The target is a response regulator from Zavarzinella formosa.

Target sequence: MTLAMNNLSVLVVDDDKDQADALTRTLLLHGLNPRSAYSAKDAGMALRDGFRPAAVVMDLNLPRTDGYAVARELCASLPTRPFLVALTGHSDLDCRSLREGFDHHYVKPADPAALAAVLRAEAVRRYAAPA

Starting binder sequence: PSEEEAEEQEAKDEPAERLFKRMQRDINKLQKKLVDVVEKGESGKMSVEEALKAYDEIKAELREKYEELSEAYKAYKAQ

Modelled complex:
């Protein structure tokens, strides 16, 4: 199996445009199909534009926005539930993301190569197993 | 170079801070193991089947560690 057969669509949600775009560029280099969204509104617009992510990398430290609510809304709006990767600051010691159904949790700053590896493994699992 | 500095600072921290920092380091080590297993599967040093099995085991261990961290945090906050 190769990840090249599964150009996994990834939505990167982070209000820091430089961080979102840097991660997006790294994921692109790793053979994934990423798109940046800089807010909950941008994430919603991506779906309205027809983007259907199989994975969402979510910075939960969005200004004035409950990142968990954004994740729930994205999952409800997609025909197939995406797997979720949480990025958090050090203040999230209670690890709420894993209780809220996130598949992975990373404390920022997250290594983009590590995130890409996780996404590649989840793509292999998703496309190797019957739907 | 940062590990020795982290251990010295940890010794000066309150007991709860020391515990949380140790648990976070354990989580970080598991995350690095997870990346290593994925890369071994991709390079052929492990079969895809073996790598995904190891990946699942590490992922489950990470979930257990995060749950342990959450329970420790709740117990600390209840004091």
């Amino acid at each position: 199996m190769t990840l090249a057969m599964n150009n996994l669509s990834v939505l990167v949600v982070d209000d820091d445009k430089d961080q979102a775009d840097a991660l997006t560029r790294t994921l692109l280099l790793h053979g994934l199909n990423p798109r940046s969204a800089y807010s909950a509104k941008d994430a919603g617009m991506a779906l309205r534009d027809g983007f259907r992510p199989a994975a969402v990398v979510m910075d939960l430290n969005l200004p004035r926005t409950d990142g968990y609510a954004v994740a729930r809304e994205l999952c409800a709006s997609l025909p197939t539930r995406p797997f979720l990767v949480a990025l958090t600051g050090h203040s999230d010691l209670d690890c709420r993301s894993l209780r809220e159904g996130f598949d992975h949790h990373y404390v920022k700053p997250a290594d983009p190569a590590a995130l890409a590896a996780v996404l590649r493994a989840e793509a292999v699992r998703r496309y190797a197993a019957p739907a | 170079p940062s590990e020795e500095e982290a251990e010295e600072q940890e010794a000066k921290d309150e007991p709860a801070e020391r515990l949380f920092k140790r648990m976070q380091r354990d989580i970080n080590k598991l995350q690095k193991k997870l990346v290593d297993v994925v890369e071994k599967g991709e390079s052929g040093k492990m079969s895809v089947e073996e790598a995904l099995k190891a990946y699942d085991e590490i992922k489950a261990e990470l979930r257990e560690k995060y749950e342990e961290l959450s329970e420790a945090y709740k117990a600390y906050k209840a004091q």

All structures and binding effects here are computed, not measured.

Up, down, or flat: where does predicted binding go after Asp56Val and Lys59Trp in the binder? Down, so the starting design remains the parent, the best design so far. On the binder's third helix, Asp56 forms a salt bridge with target Arg125, while Lys59 forms one with target Glu122 and rests against target His104. The variant has no reliable docked position. Removing both charges is a plausible cause, though their effects cannot be separated.

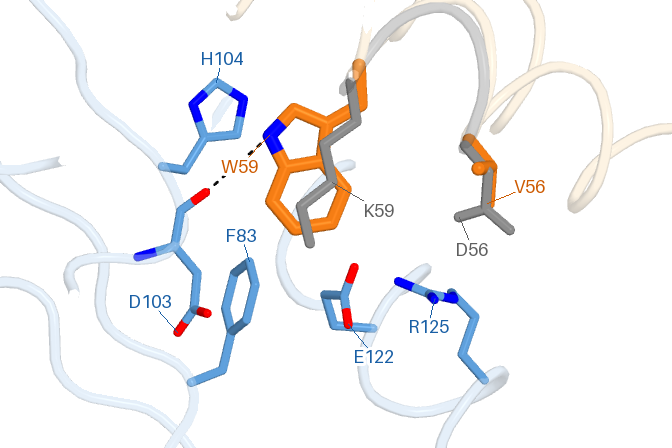
Lys59Trp and Asp56Val near target His104, Glu122 and Arg125, with old side chains in gray, new ones in orange and target residues in blue. Each close-up shows one of several predicted models, with close polar atoms joined by dashes; the text counts only contacts that most of the models share.

Where does the Leu69Val variant stand relative to the parent in predicted binding? About level, and it is not kept. Leu69, further along the third helix, only grazes target Leu93, while valine sits against Cys95 in the same target loop. One modest hydrophobic contact seems to replace another.

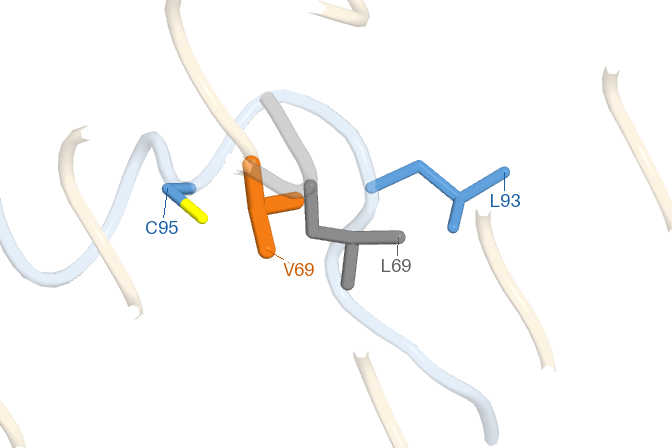
Leu69Val with target Leu93 and Cys95.

Is the Tyr55Gln variant predicted to be a stronger binder than the parent, or a weaker one? A much weaker one, so Tyr55 stays. This third-helix tyrosine lies against the target's Ala121, Glu122 and Arg125 and hydrogen bonds to its His104 and Glu122. With glutamine, the binder cannot be placed with confidence. Glutamine can also hydrogen bond, so the ring's reach and broad surface probably matter.

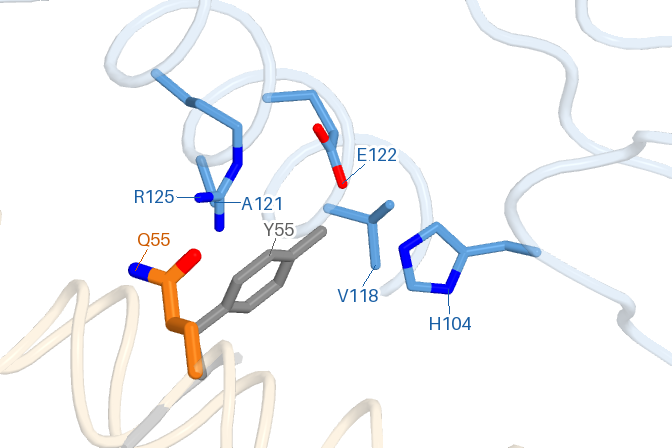
Tyr55Gln laid onto the parent's pose, with target His104, Val118, Ala121, Glu122 and Arg125.

What is the net effect on predicted binding of Glu42Asp together with Tyr66Val? A large loss, and both are dropped. Glu42, on the binder's second helix, forms a salt bridge with target Arg120. Tyr66, on the third, touches target His105 and hydrogen bonds to its backbone. The variant's placement is uncertain. Aspartate may be too short for the bridge, and branched valine is less suited to a helix, but either substitution could be responsible.

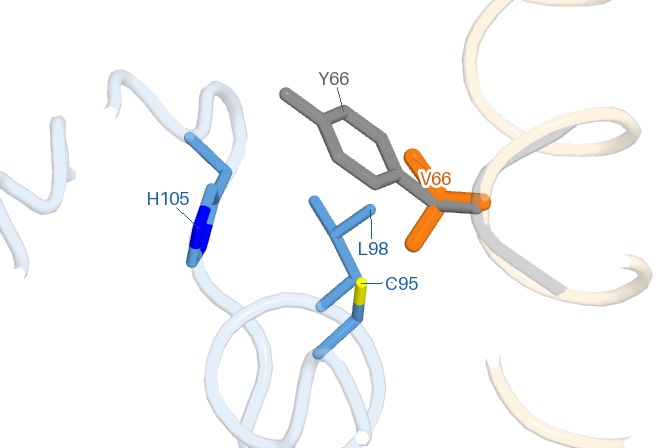
Tyr66Val laid onto the parent's pose, with target Cys95, Leu98 and His105.

Does Tyr66Gly send predicted binding up, down, or leave it flat? It stays about flat, and the parent is unchanged. Glycine gives up the contacts with target His105 and only brushes the target's Leu93 and Cys95. Tyrosine apparently brings little net benefit here, so losing its ring is unlikely to explain the previous step by itself.

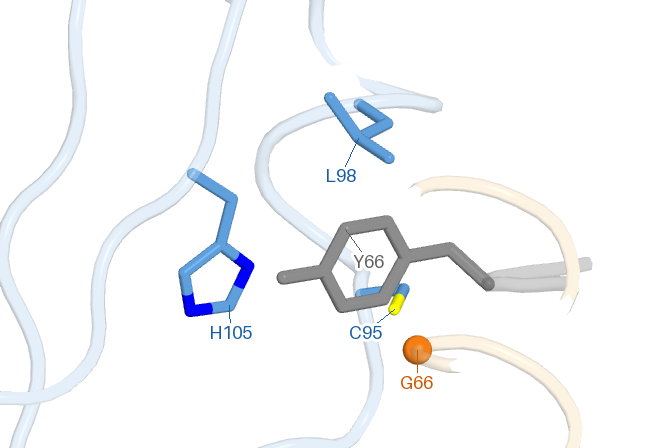
Tyr66Gly with target Cys95, Leu98 and His105.

Where does Tyr73Trp place the design against the parent in modelled binding? Ahead, and it becomes the new parent. Near the end of the third helix, Tyr73 contacts only target Leu93. Tryptophan spreads across the target's Asp92, Leu93 and Asp94 and hydrogen bonds to Asp92, while binder Ser70 gains a hydrogen bond to target Asp94. A broader ring carrying an NH donor seems well matched to a loop that mixes hydrophobic and acidic residues.

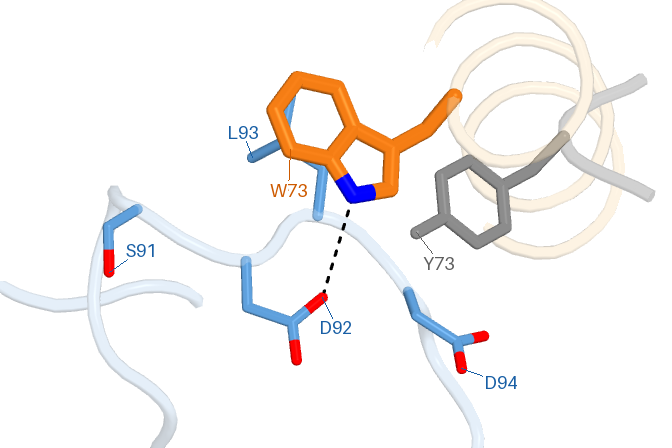
Tyr73Trp with target Ser91, Asp92, Leu93 and Asp94.

Which better describes the predicted binding of the variant with Tyr55Leu and Arg63Trp, stronger or weaker? Far weaker, and neither is retained. In this parent, Tyr55 contacts the target's Val118, Ala121 and Glu122, with a hydrogen bond to the last. Arg63, two turns along, leans on target Leu98 and hydrogen bonds to its backbone. No dependable complex emerges for the variant. That fits the earlier sensitivity of Tyr55, although the bulky tryptophan may contribute too.

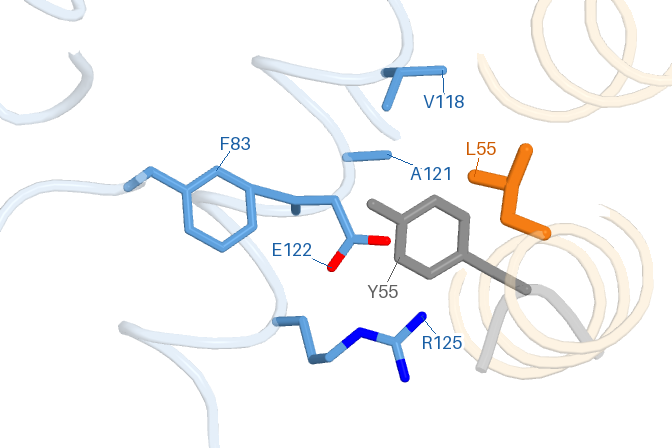
Tyr55Leu with target Phe83, Val118, Ala121, Glu122 and Arg125.

What does Val38Tyr do, on balance, to computed binding? It brings a loss, so valine stays. Val38, on the second helix, meets target Ala117. Tyrosine extends to the target's Arg120 and Ala121 as well and hydrogen bonds to Arg120. However, binder Glu42 stops packing against that arginine, and binder Ser70 loses its hydrogen bond to target Asp94. The large ring may win its contacts by disturbing others.

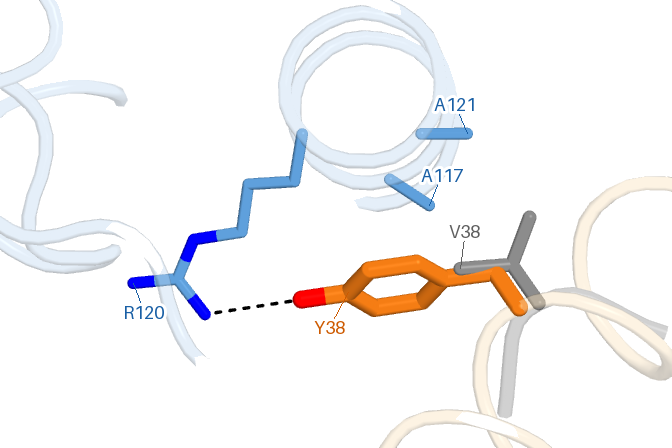
Val38Tyr with target Ala117, Arg120 and Ala121.

Up, down, or flat for predicted binding after Val48Phe and Leu62Gln? Down, and the pair is discarded. Both sit on the third helix. Val48 skims the target's Met1 and Val124, whereas phenylalanine settles against its Val124 and Ala128. Binder position 62 hardly reaches target His104 with either side chain, and binder Ser70 shifts its hydrogen bond to the backbone of target Asp94. These contacts do not clearly explain the decline.

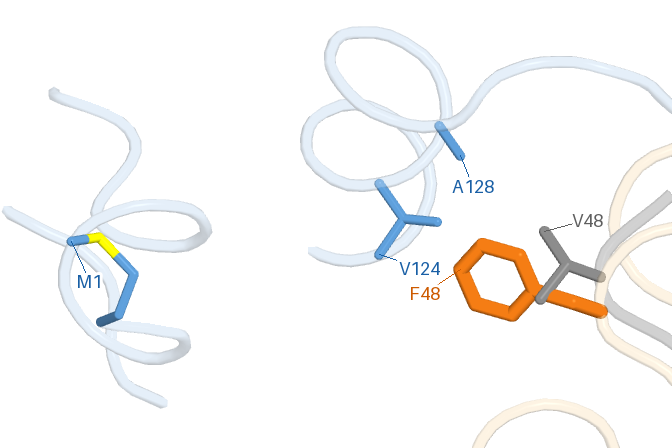
Val48Phe with target Met1, Val124 and Ala128.

How does the Leu69Ala variant compare with the parent in predicted binding? It falls behind and is set aside. Both side chains touch target Leu93, though binder Val35 loses contact with target Ala117. Since valine was tolerated at position 69 in the earlier parent, alanine may simply offer too little hydrophobic surface.

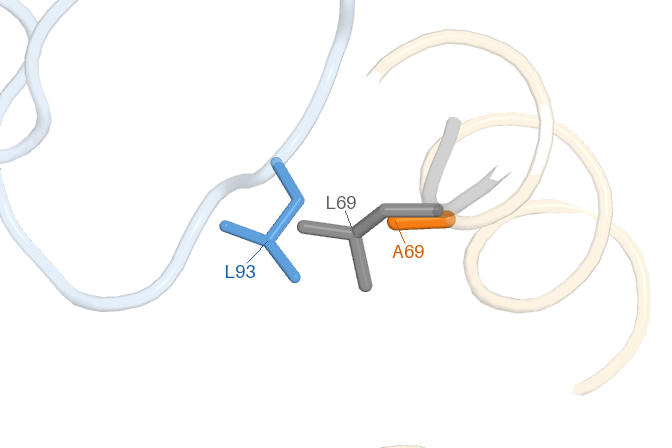
Leu69Ala with target Leu93.

Should we expect a stronger or a weaker binder from Ser70Lys? The prediction is a weaker one, so serine remains. Ser70 nestles against the target's Asp94 and Cys95 and hydrogen bonds to Asp94. Lysine makes only glancing contact with the target's Leu93, Asp94 and Arg99, and binder Arg63 loses its hydrogen bond to the backbone of target Leu98. Despite the acidic neighbor, this spot appears to suit a short polar group better than a long positive one.

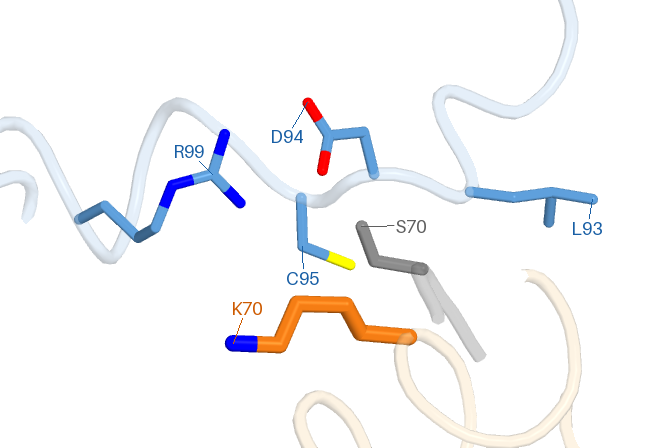
Ser70Lys with target Leu93, Asp94, Cys95 and Arg99.

What is the predicted net effect of Gly41Trp? Essentially none, and the parent stands. Gly41, on the second helix, has no consistent contact with the target, while tryptophan reaches the target's Ala121 and Val124. There is room for the ring, but the added contact brings no evident benefit.

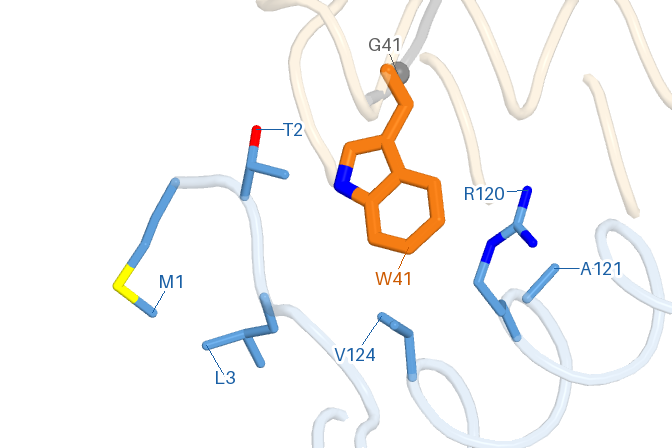
Gly41Trp with target residues including Arg120, Ala121 and Val124.

Is modelled binding up, down, or flat with Val38Ala? Flat, so it is not carried forward. Alanine still meets target Ala117. Elsewhere, binder Val35 loses that same partner, binder Leu52 picks up target Val124, and binder Ser70 moves its hydrogen bond to the backbone of target Asp94. Taken with the tyrosine result, this suggests that position 38 tolerates shrinking better than growing.

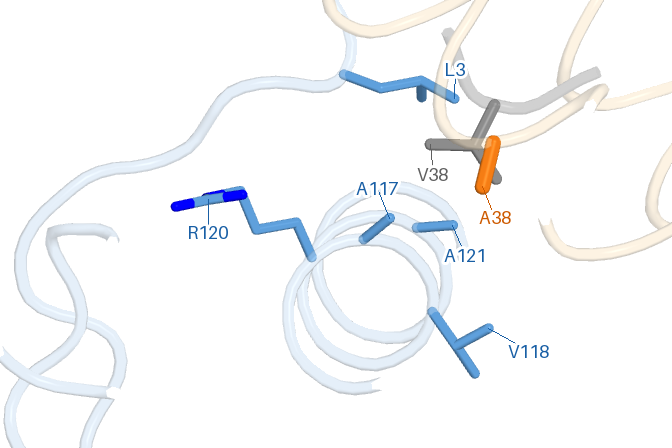
Val38Ala with target residues including Ala117, Val118 and Ala121.

Where does Tyr66Phe stand relative to the parent in predicted binding? Ahead, making it the new parent. The ring keeps its contacts with the target's Cys95, Leu98 and His105, but the hydrogen bond to the His105 backbone goes with the hydroxyl. Binder Gln31 now bonds to that backbone instead. Binder Leu52 gains contact with target Val124, while binder Val35 and Glu42 lose some packing. Perhaps burying the hydroxyl costs about as much as the ring earns, which would also explain why glycine could match tyrosine.

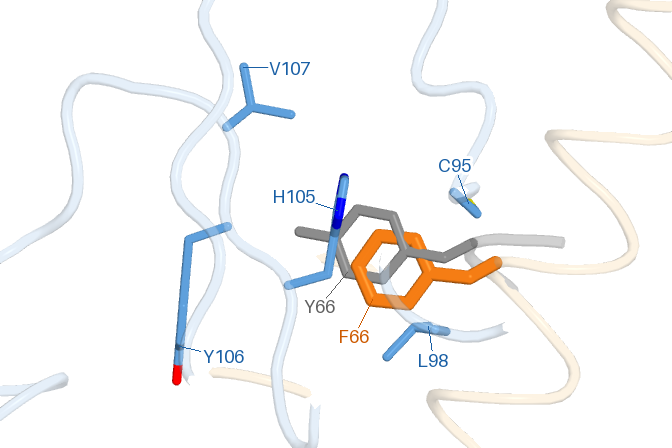
Tyr66Phe with target residues including Cys95, Leu98 and His105.

Do Gln31His and Lys59Arg together give a stronger or a weaker predicted binder? A stronger one, and both pass into the new parent. On the second helix, histidine keeps glutamine's contact with target Tyr106, adds target Ala114, and hydrogen bonds to target His104 in place of the His105 backbone. Arginine preserves lysine's salt bridge with target Glu122, reaches target Phe83, and hydrogen bonds to the target's His104 and Asp103 backbone. Binder Leu34 and Val35 gain packing around target Ala117, though binder Val38, Leu52 and Tyr55 give up some contacts. Arginine's flat head, rich in hydrogen bond donors, may suit this site, but neither substitution can take the credit alone.

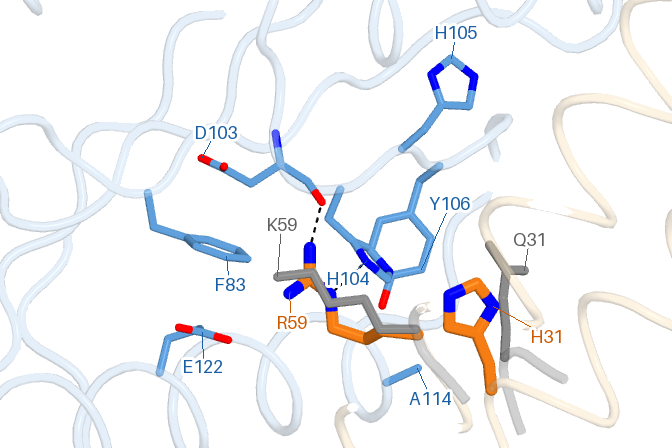
Lys59Arg and Gln31His with target Phe83, Asp103, His104, His105, Tyr106, Ala114 and Glu122.

What net change in binding is expected from Asp56Tyr with Arg59Glu? A large loss, so the parent is unchanged. Asp56 pairs with target Arg125 and Arg59 with target Glu122, and without them the binder finds no convincing position. Glutamate would also put a negative charge near the target's Glu122. As in the first step, both bridges go together, so their separate worth is unknown.

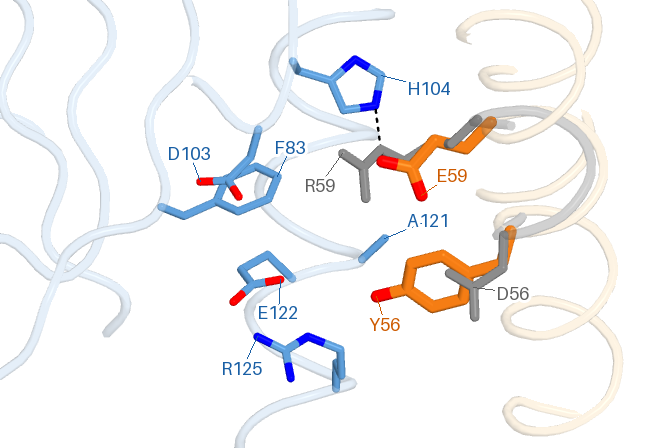
Arg59Glu and Asp56Tyr with target residues including His104, Glu122 and Arg125.

Up, down, or flat: what is predicted for Arg63Tyr? Sharply down, and arginine stays. Tyrosine still touches target Leu98, but trades the hydrogen bond to its backbone for bonds to the target's His104 and Asp103 backbone. Meanwhile binder His31 loses its bond to target His104, and binder Phe20 and Val35 lose contact with the target's Leu93 and Ala117, respectively. The ring may intrude on a site that the binder's His31 and Arg59 already serve.

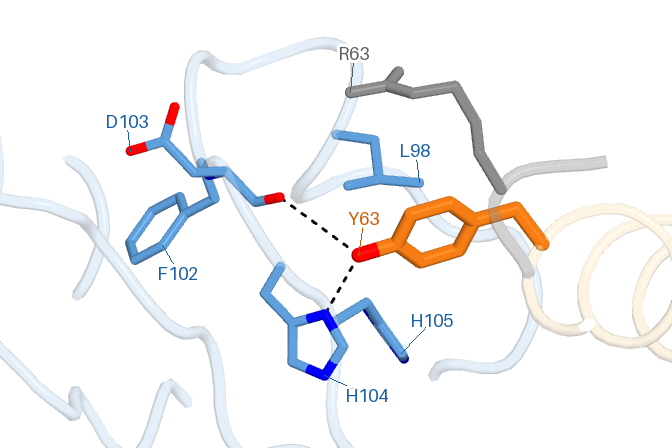
Arg63Tyr with target residues including Leu98, Asp103 and His104.

Where does His31Asp leave the design relative to the parent in computed binding? About level, and it is not adopted. Aspartate keeps the contacts with the target's Tyr106 and Ala114 and hydrogen bonds to Tyr106 instead of His104. The binder's Val35, Ser70 and Trp73 lose some contacts, with little apparent consequence. Histidine itself therefore seems dispensable here.

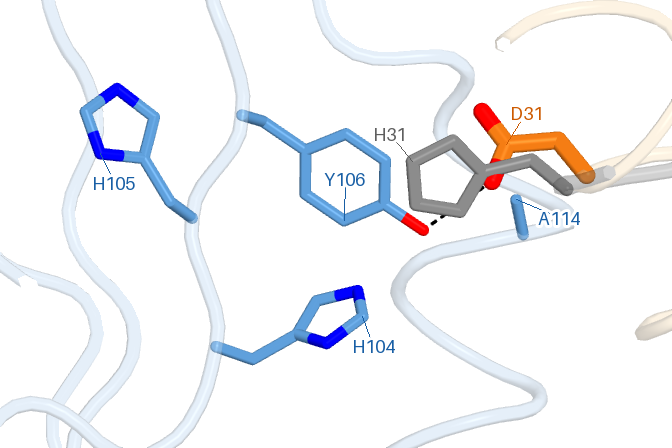
His31Asp with target His104, His105, Tyr106 and Ala114.

The best design overall carries Gln31His, Lys59Arg, Tyr66Phe and Tyr73Trp. It is predicted to bind far better than the starting design, through a confidently modelled interface.

Final binder sequence: PSEEEAEEQEAKDEPAERLFKRMQRDINKLHKKLVDVVEKGESGKMSVEEALKAYDEIRAELREKFEELSEAWKAYKAQ

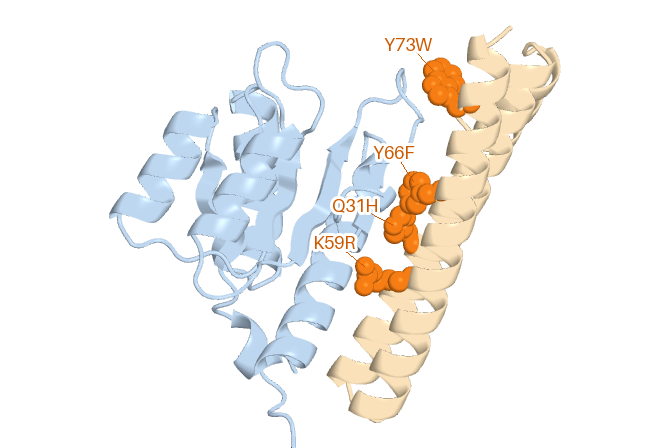
The whole final complex, with the target in pale blue, the binder in pale orange and side chains that differ from the start as orange spheres.

For this target, the predictions favor three aromatic residues on the binder's third helix: tyrosine at 55 against the target helix around Glu122, phenylalanine at 66 beside the target's Cys95, Leu98 and His105, and tryptophan at 73 across the target's Ser91 to Asp94 loop. Between them, they favor Arg63 at the backbone of target Leu98, a hydrophobic side chain larger than alanine at 69, and a small polar one at 70. Binder Asp56 and Arg59, opposite target Arg125 and Glu122, appear worth preserving as a pair.

On the binder's second helix, the predictions favor a small side chain at 38 facing target Ala117 and accept either histidine or aspartate at 31. Glu42, paired with target Arg120, is a sensible residue to keep, though it was never changed alone. They argue against removing the ring at 55, stripping the charge pairs, placing aromatic bulk at 38 or 63, and putting lysine at 70. Extra contacts alone, as with tryptophan at 41, are no guarantee of better predicted binding.